The target is a bacterial VapC family toxin from a type II toxin-antitoxin system.

Target sequence: MKDRVLIDTDIVLLIQRGNVIATNYALDYIATFDRLSFTELTWYEIVRGYRISGVYQQLDTFESFCQNCDILSLDRKSLDCAANIYADLRKCGELIGEVDILIAGIAIANGMGVATGNVKHFARINGLHVENWAL

Starting nanobody, numbered sequentially along the chain: QVQLVESGGGLVQAGGSLRLSCAASGFTFPPLVIWWYRQAPGKEREWVAAISVVFGLIWYADSVKGRFTISRDNAKNTVYLQMNSLKPEDTAVYYCNVVTKSPRRTLEDYWGQGTQVTVSA

Computed backbone of the complex, before any changes:
Amino acid sequence: MKDRVLIDTDIVLLIQRGNVIATNYALDYIATFDRLSFTELTWYEIVRGYRISGVYQQLDTFESFCQNCDILSLDRKSLDCAANIYADLRKCGELIGEVDILIAGIAIANGMGVATGNVKHFARINGLHVENWAL
Amino acid sequence: QVQLVESGGGLVQAGGSLRLSCAASGFTFPPLVIWWYRQAPGKEREWVAAISVVFGLIWYADSVKGRFTISRDNAKNTVYLQMNSLKPEDTAVYYCNVVTKSPRRTLEDYWGQGTQVTVSA
Repeated sequence: MKDRVLIDTDIVLLIQRGNVIATNYALDYIATFDRLSFTELTWYEIVRGYRISGVYQQLDTFESFCQNCDILSLDRKSLDCAANIYADLRKCGELIGEVDILIAGIAIANGMGVATGNVKHFARINGLHVENWAL
Repeated sequence: QVQLVESGGGLVQAGGSLRLSCAASGFTFPPLVIWWYRQAPGKEREWVAAISVVFGLIWYADSVKGRFTISRDNAKNTVYLQMNSLKPEDTAVYYCNVVTKSPRRTLEDYWGQGTQVTVSA
């Protein structure tokens, strides 16, 4: 049985570029769950990168892709989950990046896992289901 | 029954153009992605262009960007590959591949029989 996941920034970028491995995982997911999910944080990371580059065609393409996805918000429930993750990792001396903690908080708050190519970072988080869509 | 029929292949001189067609019928679910692949003798099959209906994206391999254009006619359930500025390196059998849902909510894919493209120097 497949788990619901939200996809990390690196996976969204692989899909944008037609990476066969990430695309096949994404299509298999859509066959079961109908739509991909990612976060407003991923949206922000991608859009800021394209604005630095000045490539408005990639922005237009990305906005078209977004219309077919569920984009999850960073709300108080997600922030509460992220704060718990931060505290746990801090106590273990295993902190990861702030954006990754926030993404994980959104995932847990929504009963979802994370699909990423950066499994080592997310694997540090207890109770989080992690899938590697880059391999 | 699902059917994919490629056509439009042939012999052309370098610098020439061909337009391939892939006519699709018999699908229960709409296509998610439609790929064009090619396979040259002694080489592995490689993708060259795709329309991702589900993502609203069009992809091209670096080797064909600016020369090949993929398009779709929904009314005819047909996907086209316009190939311009052909090179001998483009010589291959070209296949369309359609990825769709199954009734079991898994992926199925279907391949055409392929159409030969030969580009002479």

Nothing here comes from a binding experiment, and every structure and outcome is a prediction.

Q: The nanobody's L32, in CDR1, rests against the target's L27. What does L32V do?

A: It brings a predicted loss against the starting design, which remains the reference. Valine only grazes the target's L27 and I30. The binder's F55 also loses touch with I15, and its W59 drops a hydrogen bond to the Q16 backbone. The shorter side chain probably supports the interface less well.

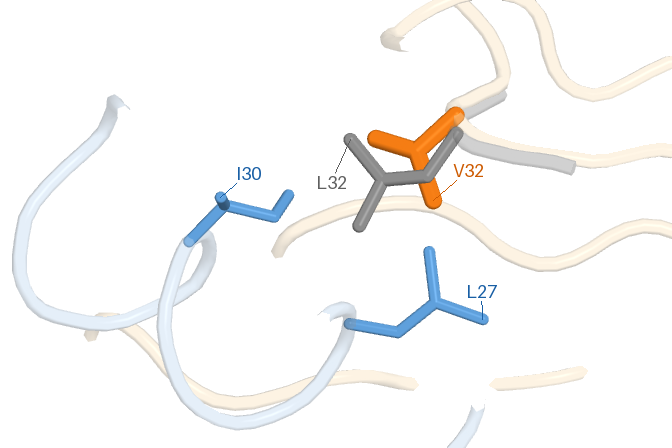
L32V beside the target's L27 and I30, with the old side chain gray, the new one orange and target residues blue. Each close-up shows one of several predicted models, with close polar atoms joined by dashes; a bond that most other predictions lack is treated as absent in the text.

Q: In CDR3, R105 lies against the target's T32, hydrogen-bonds with it and forms a salt bridge with D34. How does R105W fare?

A: The calculation disfavors it. Tryptophan retains only a hydrogen bond from its own backbone to T32. A neutral ring cannot pair with aspartate as arginine does, which may account for part of the loss.

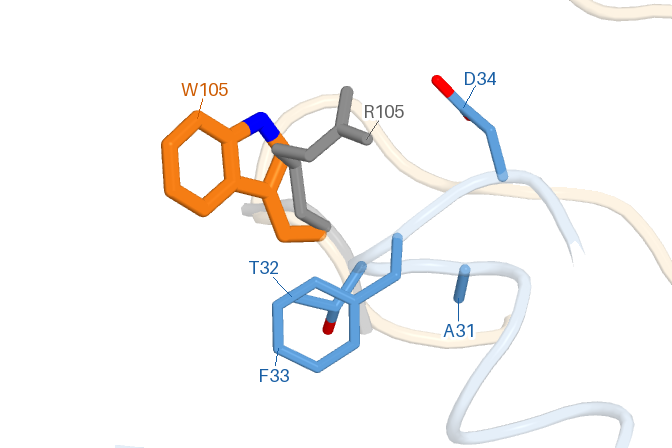
R105W with the target's A31, T32, F33 and D34.

Q: L57 in CDR2 touches the target's I15, Q16 and F65. What happens with its isomer, in L57I?

A: The prediction is essentially unchanged, and the reference keeps leucine. Isoleucine holds on to Q16 and trades I15 and F65 for T61. The site seems to tolerate either shape of this hydrophobic side chain.

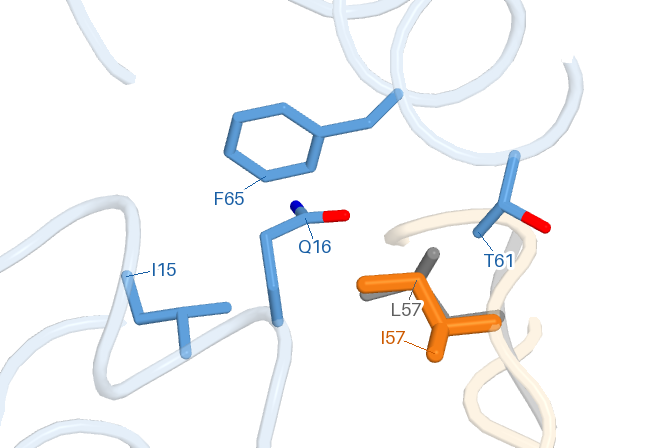
L57I among the target's I15, Q16, T61 and F65.

Q: V33 in CDR1 also leans on the target's L27. What comes of V33K?

A: A large predicted loss. Lysine touches both T23 and L27 on the target, but the binder's L32 comes away from L27 and its W59 from T23. The long, charged side chain appears to displace useful neighbors without finding an acidic partner.

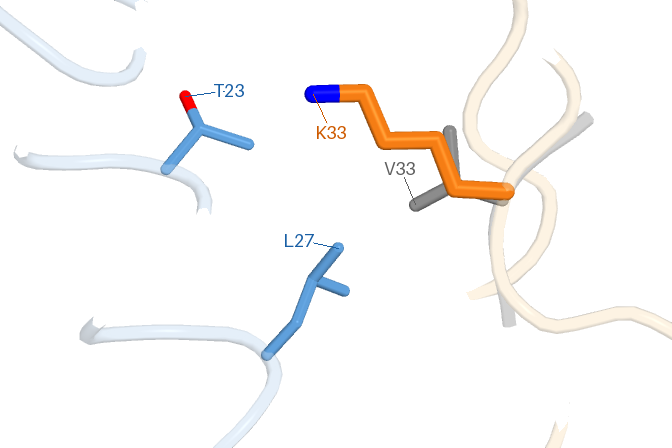
V33K next to the target's T23 and L27.

Q: The binder's V54, in CDR2, sits against the target's I30. How does V54N compare?

A: It is strongly disfavored by the calculation, which can no longer place the nanobody with confidence. That leaves no new contacts to read, but a polar amide is plausibly a poor partner for the hydrocarbon side chain of I30.

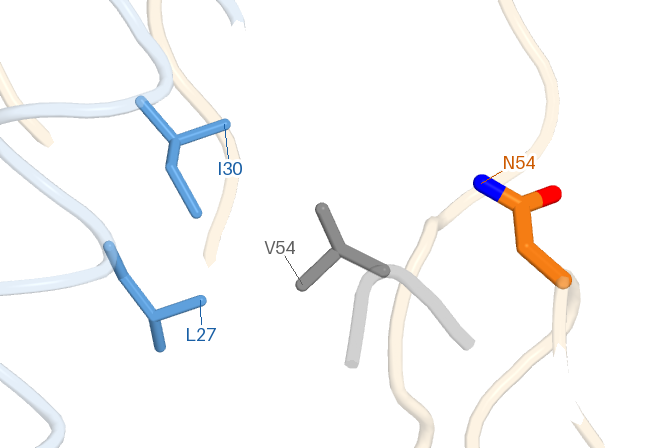
V54N laid onto the earlier design's pose, near the target's L27 and I30.

Q: Next door, F55 nestles among the target's I15, A26, L27, I30, L36 and F65. What is the effect of F55W?

A: The calculation favors it, and this design becomes the reference. Tryptophan touches the same target residues as phenylalanine. The likely difference is that its larger ring system fills this hydrophobic pocket more completely.

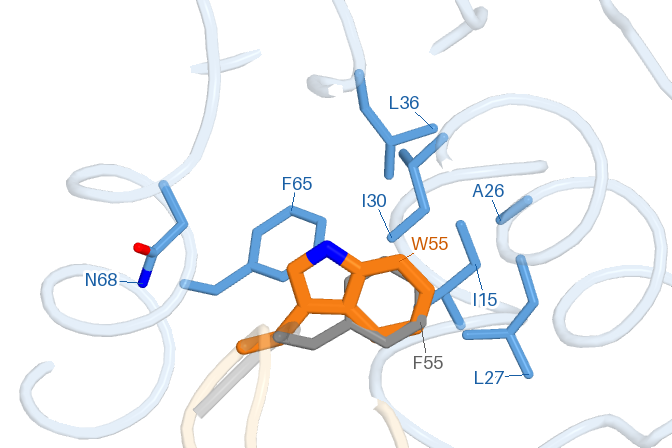
F55W with the target's I15, A26, L27, I30, L36 and F65.

Q: With W55 in place, the binder's L32 touches both L27 and I30 on the target. What does L32V do in this setting?

A: The step again gives a predicted loss, so leucine stays. Valine contacts I30 but lets go of L27. Together with the earlier result, this suggests that the position needs more reach than valine offers.

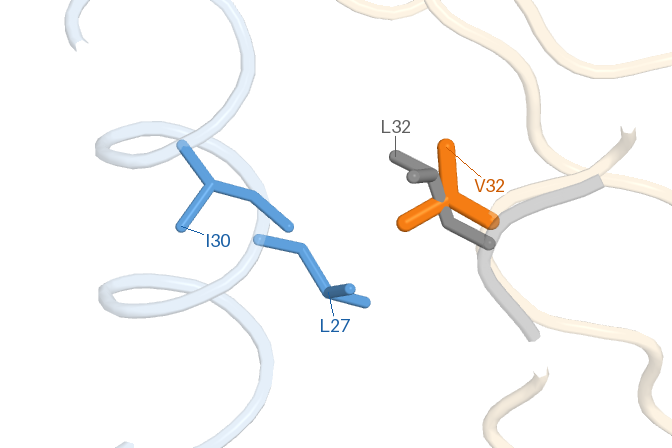
L32V facing the target's L27 and I30.

Q: The binder's V33 meets the target's L27, while its L57 meets I15, Q16 and F65. What if V33H and L57N are made together?

A: The pair is heavily disfavored, and no reliable model of the complex emerges. Both substitutions put polar groups where hydrophobic side chains were packed. That is a plausible cause, though their separate effects are unknown.

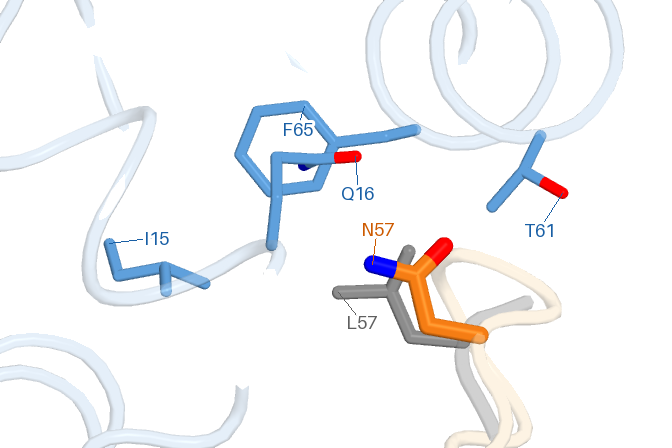
L57N laid onto the earlier design's pose, with the target's I15, Q16, T61 and F65.

Q: L32 on the binder spans the target's L27 and I30, and V54 touches I30 while its backbone hydrogen-bonds to N68. How do L32E and V54L fare as a pair?

A: The predicted loss is large, and the nanobody's placement becomes uncertain. Glutamate would bring a charge against hydrophobic residues, and leucine might crowd the space that valine occupies. Either or both could be responsible.

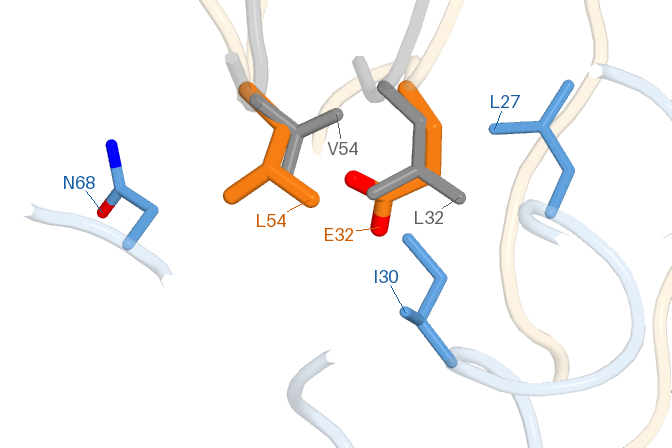
V54L and L32E near the target's L27, I30 and N68.

Q: The binder's W55 occupies the hydrophobic pocket, and its R105 now contacts the target's T32 through packing and a backbone hydrogen bond. What follows from W55Y with R105H?

A: The calculation disfavors the combination. The nanobody adopts a different pose, in which histidine has no lasting contact with the target. Tyrosine keeps I30, L36 and F65, adds N68 and hydrogen-bonds to the backbones of D34 and N68, but leaves I15, A26 and L27. The new polar contacts apparently fail to repay what is lost at the two positions.

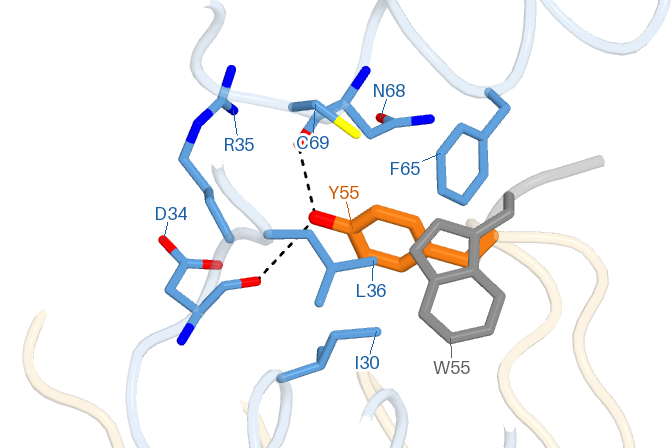
W55Y with the target's I30, D34, L36, F65 and N68.

Q: K101 in CDR3 touches the target's A31 and forms a salt bridge with D34, while L57 in CDR2 contacts I15, Q16 and F65. Where do L57G and K101R lead?

A: To a steep predicted loss, with no dependable docked structure. Arginine preserves the positive charge, whereas glycine removes a whole side chain and loosens the loop. That makes L57G the more natural suspect, but this step cannot separate them.

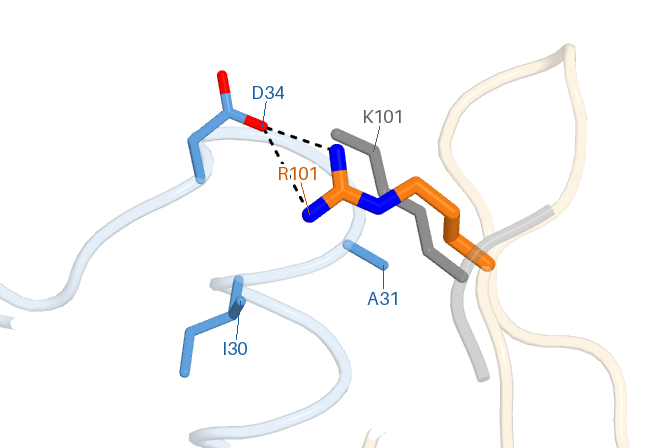
K101R beside the target's I30, A31 and D34.

Q: The binder's L32 rests on the target's L27 and I30, which also line the pocket around W55. What about L32F combined with W55V?

A: This design is sharply disfavored, and the calculation settles on no trustworthy pose. Valine would probably leave much of the pocket empty. With both changes present, the result says little about phenylalanine at 32.

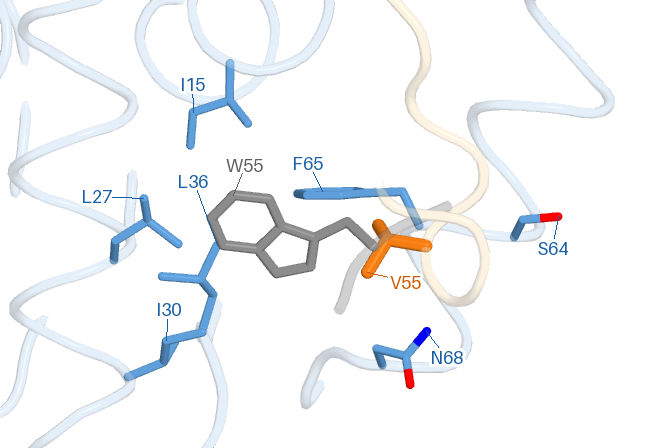
W55V laid onto the earlier design's pose, among the target's I15, L27, I30, L36 and F65.

Q: What does K101G do by itself, at the lysine that touches the target's A31 and pairs with D34?

A: It causes a large predicted loss, leaving the F55W design as the reference. Glycine makes no stable contact with the target, although the binder's W35 now reaches the target's V20. The missing salt bridge and packing are the likely cause, perhaps along with a floppier CDR3.

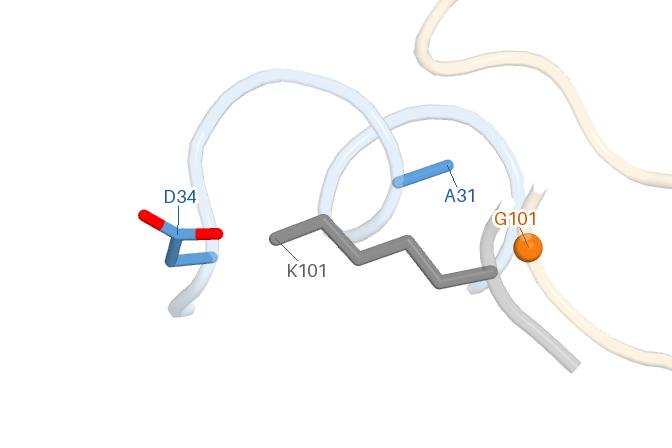
K101G with the target's A31 and D34.

Q: Back in CDR1, L32 lies across the target's L27 and I30. How does L32Y compare?

A: It yields a predicted gain and joins W55 in the new reference. Tyrosine keeps both contacts and extends to A31. Its broad ring seems to cover more of this hydrophobic helix face, which fits the losses seen with the smaller valine.

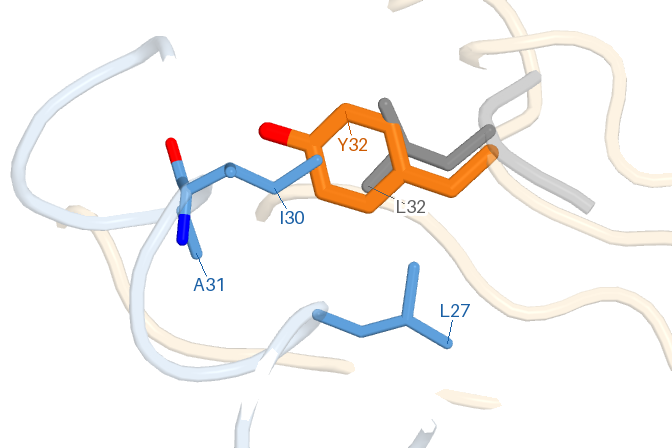
L32Y against the target's L27, I30 and A31.

Q: In CDR3, L107 touches the target's L27 and D28, while D109 has no persistent contact with the target. What do L107R and D109S do together?

A: The pair is favored by the calculation, and both substitutions are carried forward. Arginine still lies along L27 and D28, but adds a salt bridge to D28 and both packing and a hydrogen bond with N24. The binder's V99 also reaches L27, while S109 stays out of contact.

Arginine looks well suited to this spot, with a hydrocarbon stem for the leucine and a charged tip for the aspartate. Still, neither substitution is tested alone, and removing the negative charge at 109 may contribute.

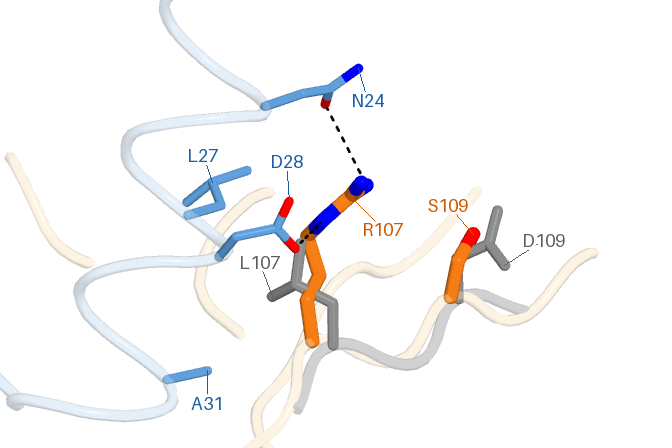
L107R and D109S with the target's N24, L27, D28 and A31.

The best design overall carries L32Y, F55W, L107R and D109S. It is strongly favored over the start, and its interface is predicted with confidence.

Its sequence: QVQLVESGGGLVQAGGSLRLSCAASGFTFPPYVIWWYRQAPGKEREWVAAISVVWGLIWYADSVKGRFTISRDNAKNTVYLQMNSLKPEDTAVYYCNVVTKSPRRTRESYWGQGTQVTVSA

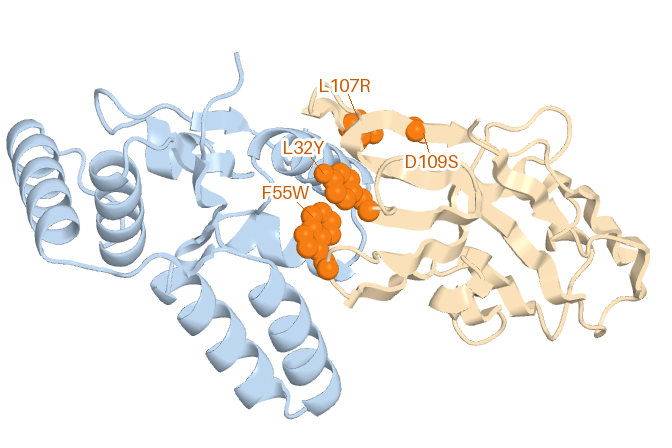
The whole final complex, with the target pale blue, the binder pale orange and side chains that differ from the start as orange spheres.

For this target, the predictions favor large aromatics on the hydrophobic surface around its L27 and I30. Tryptophan at binder position 55 fills the pocket, and tyrosine at 32 covers the neighboring helix face, also hydrogen-bonding to the I30 backbone in the best design. Around them, valine suits 33 and 54, and leucine or isoleucine suits 57. The binder's W59, never varied, hydrogen-bonds to the target's I15 and Q16 backbones.

At the acidic rim, the predictions favor positive side chains from CDR3: K101 and R105 toward the target's D34, and R107, introduced alongside S109, toward D28. They argue against shrinking 32 to valine, putting charged or polar residues at the hydrophobic positions 33 and 54, and giving up the basic side chains that face D34.